The starting design is a 79-residue minibinder that lies against a DUF3124 domain-containing protein from Bacteroidota.

Target sequence: MRHISFFSILCLLIFSCEKKQVSLVSEDLTSKVIKPSETPQLSFKEKYYVAAYSDLYYQEGNDKFQCTVILSLRNVSTTDTLYFTTADYYDSNGKLLRNYLKGETLELKPLESAEYIVEKRESLGGVGANFIVEYGTTSTPKNKALIEAINIGNFSQHGFSFKSRAILINE

Starting design: GVQVEVENPNAELLDAFFPSPKKLDILVLFENPKTGRLHLRDFILDLKDFKKTGDGVYELPVPFKADGDKFSFTVIIRV

Modelled complex:
């Protein structure tokens, strides 16, 4: 069988770059946020887990490296409107750290998108942080949301990024 | 045993290899199969340590540790 452990190694040839501490700038989402009373009845609902690598183990595993994490929510449908009702960030121990929607609904019309950022300075999530995302529609959609986290790091002269894809939770 | 391949996107980089010492800085995301931990590793590899193993093929084995376990991968450069 497959006795060789496959592990993913990403090799990057990186440009030399001087970096200072950087805060990410997000787009204004206020025009996409609606009140619960404006949200239609959702006959289709799904819940997702998205790994968030707010920290990585560093080198041999005796230290940690902080990342910036971006939760990315995309409506890939050209016809359906999606309604996100939960976007929550948890630490490695399952403690809720941030509720991004604060009881409101994020409405993504066809091909719209949104993002929520966990900046390095605010991160207490650890190596096992995650997002819980819930969304629905008024009928079974032809195309489901694209939900992922983008994990971004800089140090010295290097930058890197990688994605975490959402895992459907059946509850 | 895992192999890591780096295709030469610029043959001029390797043509400059012998006139002066050059280093290859590799940033690796490594998942330890024994612990499941995702590690960020960087390696600084001296291009002079690569050995030619085929026509246009140069290789360097790189031993390393993660979580107290020993691993190795081979960097392959193709011209």
């Amino acid at each position: 069988m497959r006795h060789i452990s496959f592990f993913s190694i990403l090799c990057l040839l990186i440009f030399s770059c001087e970096k200072k501490q950087v805060s990410l700038v997000s787009e204004d989402l206020t025009s996409k946020v609606i009140k619960p009373s404006e949200t239609p009845q959702l006959s289709f609902k799904e819940k997702y887990y998205v790994a968030a690598y707010s920290d990585l183990y560093y080198q041999e595993g005796n230290d940690k490296f902080q990342c910036t994490v971006i939760l990315s929510l995309r409506n890939v449908s050209t016809t359906d409107t999606l309604y996100f009702t939960t976007a929550d960030y948890y630490d490695s121990n399952g403690k809720l750290l941030r509720n991004y929607l604060k009881g409101e609904t994020l409405e993504l019309k066809p091909l719209e998108s949104a993002e929520y950022i966990v900046e390095k300075r605010e991160s207490l999530g650890g190596v096992g942080a995650n997002f819980i995302v819930e969304y629905g529609t008024t009928s079974t959609p032809k195309n489901k949301a694209l939900i992922e986290a983008i994990n971004i790091g800089n140090f010295s002269q290097h930058g890197f990024s990688f994605k975490s894809r959402a895992i459907l939770i059946n509850e | 045993g895992v192999q890591v391949e780096v295709e030469n996107p610029n043959a001029e980089l390797l043509d400059a290899f012998f006139p002066s010492p050059k280093k290859l800085d590799i940033l690796v995301l490594f998942e330890n199969p024994k612990t499941g931990r995702l590690h960020l590793r960087d390696f600084i590899l001296d291009l002079k340590d690569f050995k030619k193993t085929g026509d246009g093929v140069y290789e360097l084995p790189v031993p390393f540790k993660a979580d107290g376990d020993k691993f190795s991968f081979t960097v392959i450069i193709r011209v």

Every structure and binding effect described here, however plausible, is computed rather than measured.

The binder's fourth strand pairs with the target, L38 and L40 forming backbone hydrogen bonds along target Y57 to Q59. Their side chains, with binder L27 and L29 on the third strand, cover a largely aromatic patch that includes target F155, F160 and F162. Binder D25 hydrogen-bonds to target H158, and several nonpolar binder residues meet the target's N-terminal segment. Each step is compared with the parent sequence, the best design so far.

Step 1 makes the substitution E31R on the third strand, where the glutamate only grazes target F7 and S8. By the model, the variant is less likely to bind. It has no reliable pose, and such faint original contacts do not explain the loss.

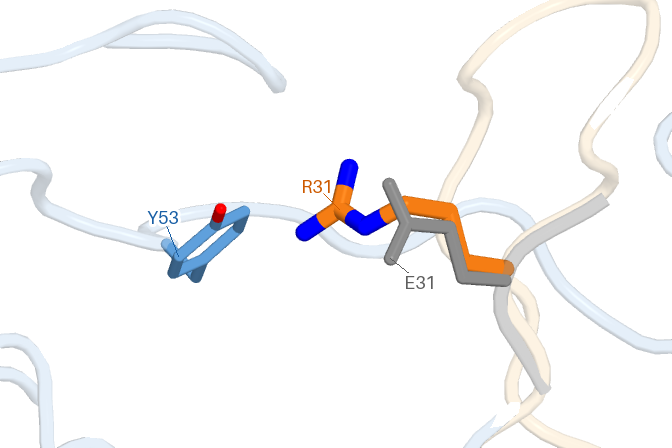
E31R laid onto the parent's pose, with the old side chain gray, the new one orange and target Y53 blue. The close-ups each come from a single predicted structure, whose polar contacts are dashed; the description keeps to bonds found in a majority of the models.

Step 2, R37M, replaces a fourth-strand arginine that rests on target Y57. The model rates binding as less likely and cannot place the binder with confidence. Methionine is long and flexible but lacks the flat, charged guanidinium group, which may suit the tyrosine ring.

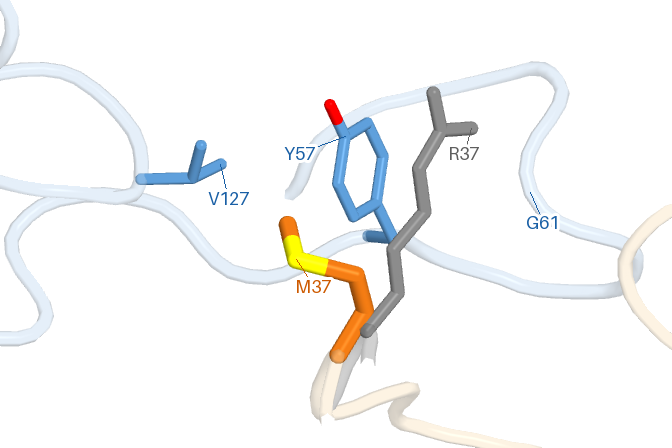
R37M with target Y57, G61 and V127.

Step 3 is L29I+K65L. Binder L29 touches target F162, while K65, on the sixth strand, lies against target E60. This pair is less likely to bind in the model, and its pose is uncertain. Either the altered branching beside the ring or the loss of a positive charge near the glutamate could be responsible.

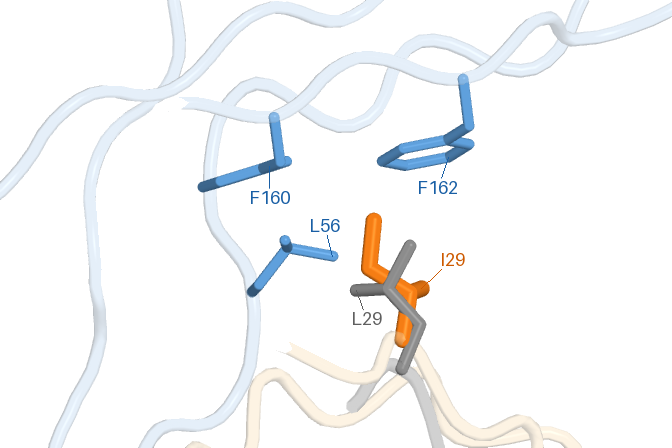
L29I with target L56, F160 and F162.

In step 4, R37W puts an indole in place of the arginine on target Y57. The predicted chance of binding falls, and no dependable pose emerges. Tryptophan can stack on tyrosine, but it may be too bulky or rigid here.

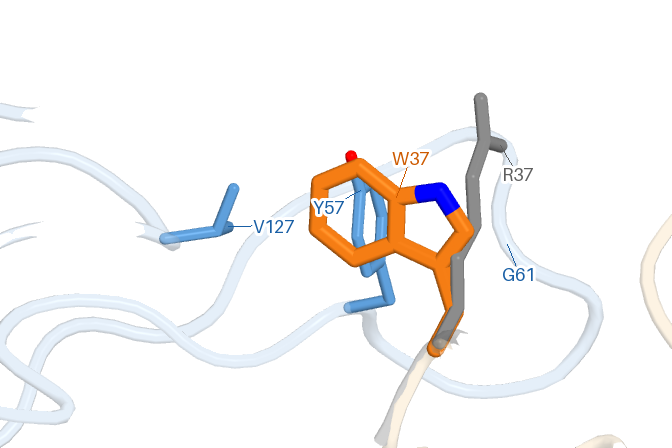
R37W laid onto the parent's pose, with target Y57, G61 and V127.

Step 5, H39F, changes a fourth-strand histidine that contacts target Y57 and hydrogen-bonds to the backbone of target Q59. Binding becomes less likely, by the model, with the placement unresolved. Phenylalanine keeps a ring but cannot form that hydrogen bond, which is a plausible cost.

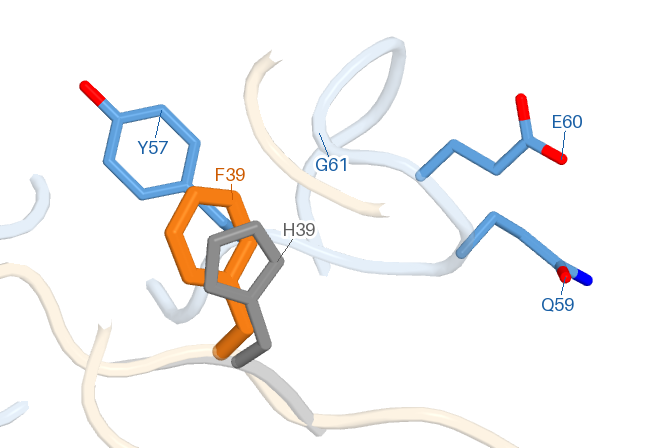
H39F with target Y57, Q59, E60 and G61.

Step 6 applies K65R+A66R to the sixth strand, where the lysine leans on target E60 and the alanine just brushes it. The model finds this variant less likely to bind and offers no trustworthy pose. Extra positive charge near a glutamate is apparently not enough, and adjacent arginines may be hard to accommodate.

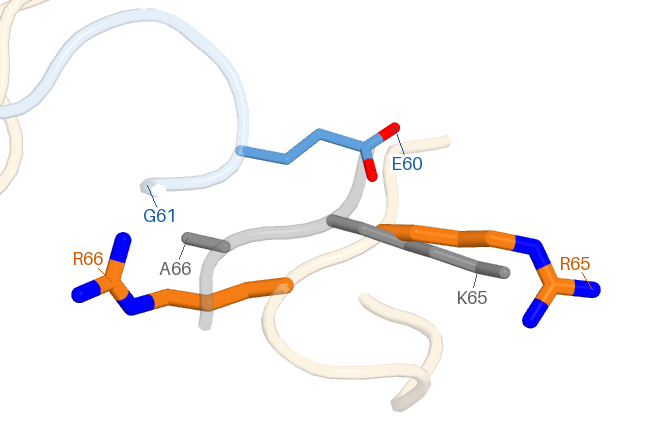
K65R+A66R laid onto the parent's pose, with target E60 and G61.

Step 7, V4L, enlarges a first-strand valine that touches target I9 and C11. The variant is about as likely to bind as the parent sequence, by the model, and is not kept. The leucine makes no persistent target contact, suggesting that the valine's contacts contribute little.

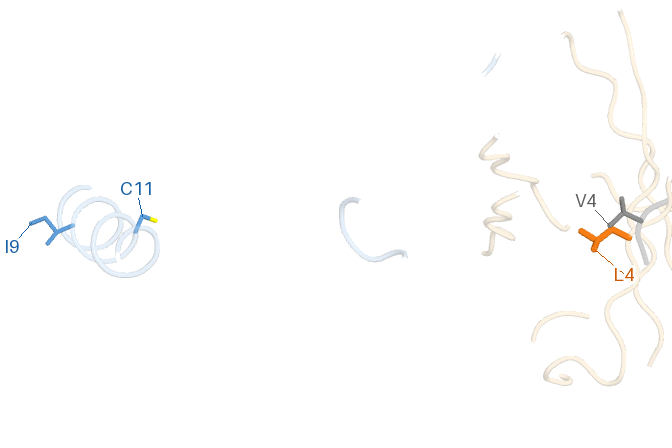
V4L with target I9 and C11.

Step 8, L24V+L29V, shortens third-strand leucines that meet target L13 and F162, respectively. The modelled likelihood of binding drops, and the pose is unsettled. Valine may not reach these nonpolar partners, though the effects of the two substitutions cannot be separated.

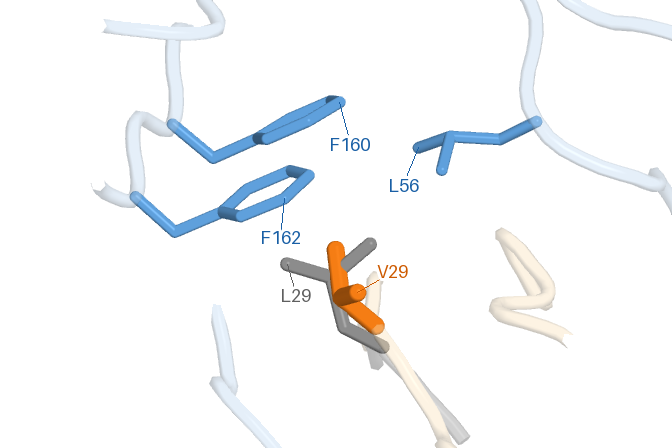
L29V with target L56, F160 and F162.

Step 9 exchanges the arginine against target Y57 for a branched hydrocarbon, R37L. Binding is predicted to be less likely, with no clear arrangement of the chains. Hydrophobicity alone does not seem to replace what arginine supplies in this parent sequence.

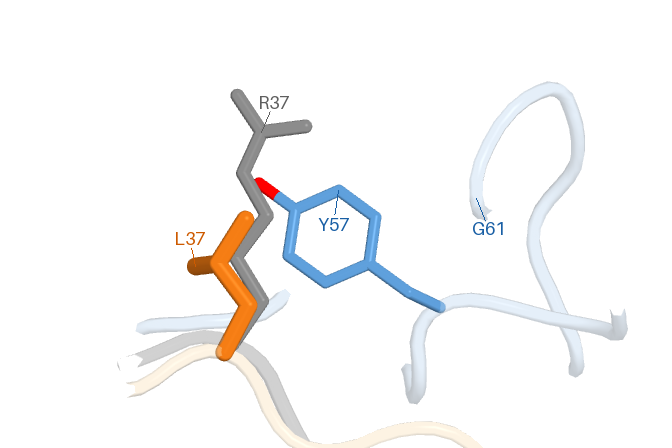
R37L laid onto the parent's pose, with target Y57 and G61.

In step 10, L27G removes a side chain that sits against target F155 and F160. The model judges the result less likely to bind and gives it no firm position. Glycine probably leaves those rings uncovered, and its flexibility may also loosen the binder's third strand.

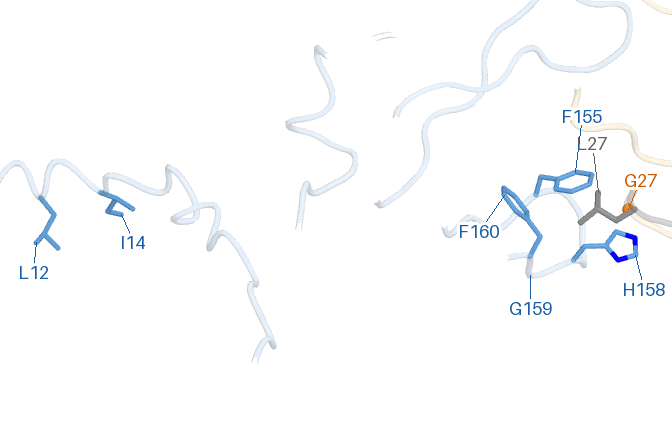
L27G with target residues including F155, H158 and F160.

Step 11 is R37M+L38I. The arginine contacts target Y57, while the leucine pairs with that residue's backbone and nestles among target Y53, L56 and F162. By the model, binding is less likely, and no pose is reliable. Since R37M is unfavorable alone, this says little about the isoleucine.

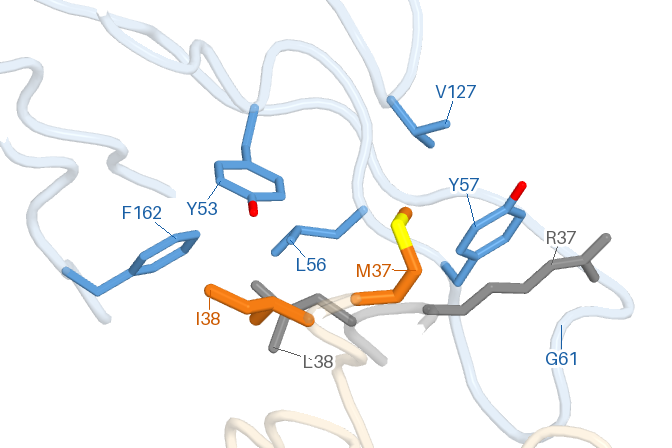
R37M+L38I with target residues including Y53, L56, Y57 and F162.

Step 12, R37V, tries a short, strand-favoring residue in place of the arginine on target Y57. The variant comes out less likely to bind in the model, with its contacts undetermined. Lost reach or charge may be the cause. The starting design remains the parent sequence.

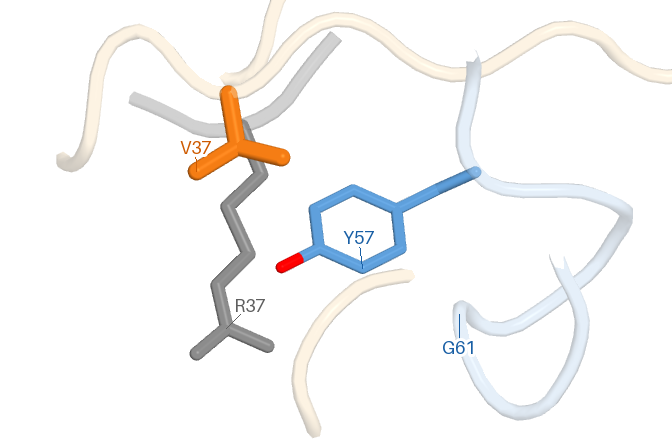
R37V with target Y57 and G61.

Step 13 is F17N+D42T. Binder F17, on the second strand, has no lasting target contact, and D42, on the fourth, lies against target F155. The model makes this variant more likely to bind, and it becomes the parent sequence.

The pose shifts. Binder T42 stays on target F155, N17 and D15 hydrogen-bond to target H158, and binder L14 reaches target F160. Recruiting the second strand may explain the gain, as may removing a charge beside an aromatic ring, but neither substitution is tested alone.

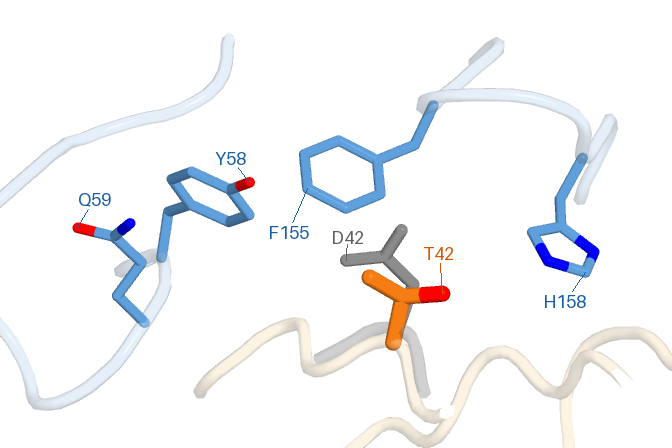
D42T with target Y58, Q59, F155 and H158.

Step 14, D15S+T42Q, changes the aspartate bonded to target H158 and the threonine on target F155. The predicted likelihood of binding rises, so both substitutions are carried forward. Binder S15 preserves the aspartate's contacts, and N17 now rests against target H158 as well. Binder Q42 still touches target F155 and adds a hydrogen bond to target S156. Glutamine's reach or serine's small, neutral hydroxyl could account for the improvement.

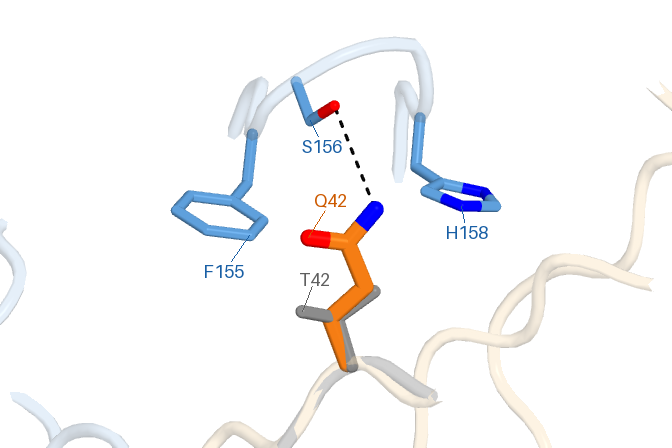
T42Q with target F155, S156 and H158.

Step 15, R37V+A66K, replaces the arginine on target Y57 and the alanine that skims target E60. The model sees binding as roughly equally likely, and the parent sequence stands. Binder V37 contacts target Y57 and K66 contacts target E60, while binder L14 and L40 gain packing on target F162 and Y58, respectively. However, binder K65 leaves target E60, and binder L38 and D67 lose their backbone bonds to the target. These changes may cancel out. Valine's tolerance here, unlike in step 12, could reflect either A66K or the altered parent sequence.

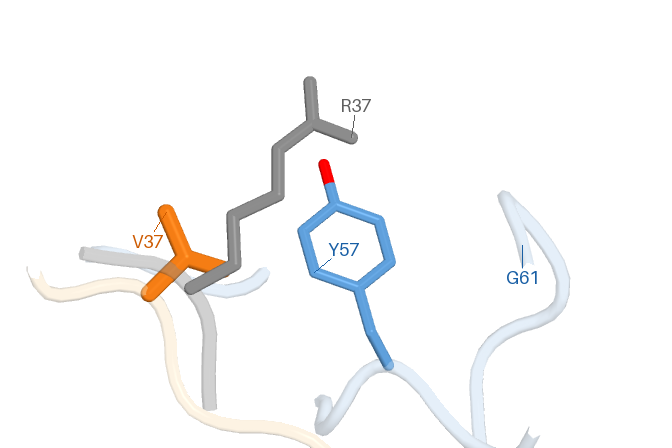
R37V with target Y57 and G61.

Step 16, R41E, reverses the charge of a fourth-strand residue that touches target Q59 and hydrogen-bonds to its backbone. By the model, this variant is far more likely to bind, and it becomes the parent sequence.

Binder E41 lies against target Y58 and Q59 and hydrogen-bonds to the backbone of target Q59 and E60, although binder H39 and L40 give up their bonds to target Q59. A carboxylate is a good acceptor for backbone NH groups, so a close fit to this loop probably outweighs any repulsion from the target's glutamate.

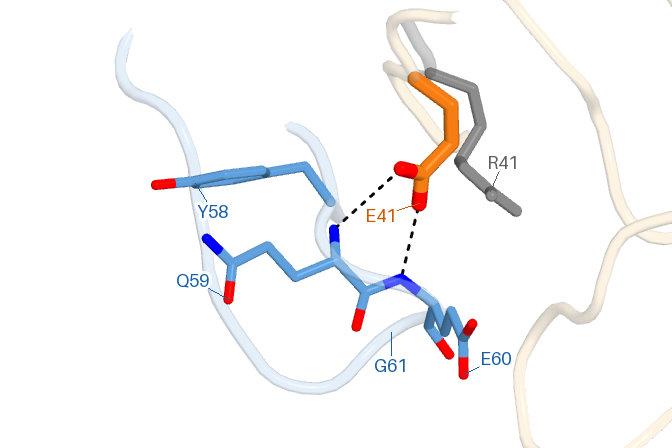
R41E with target Y58, Q59, E60 and G61.

Step 17 is S15D+H39S, restoring aspartate where serine bonds to target H158 and shrinking the histidine on target Y57. Binding becomes far less likely in the model, and neither substitution is kept. Both new residues retain those partners, but binder N17 loses its packing on target H158 and its bond to the backbone of target Q157. Binder L38 also loses its backbone pairing with target Y57. The added charge may disturb the second strand, or the missing ring may loosen the fourth, and this step cannot tell the two apart.

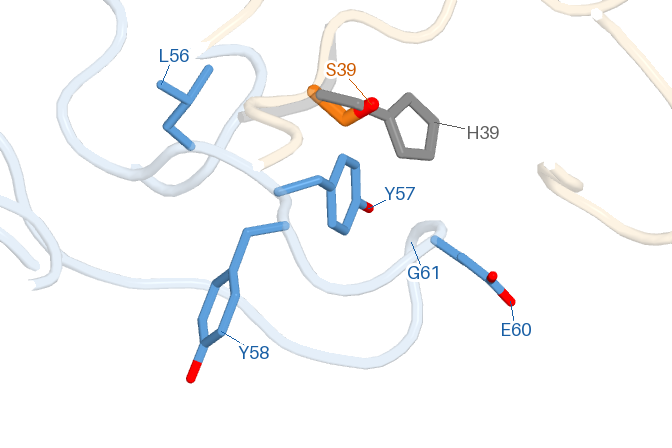
H39S with target residues including L56, Y57 and Y58.

The best design overall comes from step 16. It carries D15S+F17N+R41E+D42Q and, by the model, is far more likely to bind than the start, with a confidently predicted interface.

Final design: GVQVEVENPNAELLSANFPSPKKLDILVLFENPKTGRLHLEQFILDLKDFKKTGDGVYELPVPFKADGDKFSFTVIIRV

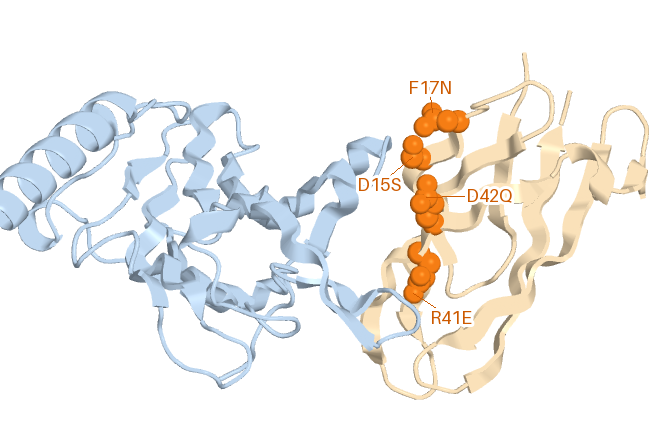
The final complex, with the target pale blue, the binder pale orange and the side chains of D15S+F17N+R41E+D42Q as orange spheres.

The predictions favor a binder that pairs a strand with the backbone of target Y57 and covers target L56, F155, F160 and F162 with leucines at binder positions 14, 27, 29, 38 and 40. Around that nonpolar center they favor polar side chains. The clearest case is glutamate at binder position 41, facing the backbone of target Q59 and E60. Binder S15 and N17, which join D25 at target H158, and binder Q42 beside target F155 are supported only through paired substitutions. Arginine at binder position 37 and histidine at 39 are the safest of the partners tried for target Y57, while binder K65 and D67 hold target E60.

The predictions argue against removing the side chain of binder L27, placing phenylalanine at 39 or placing arginine at 31, and nonpolar replacements at 37 bring no gain. With less certainty, they disfavor β-branched residues at 29 and serine at 39. Contact with the target's N-terminal segment, absent from the final interface, appears dispensable.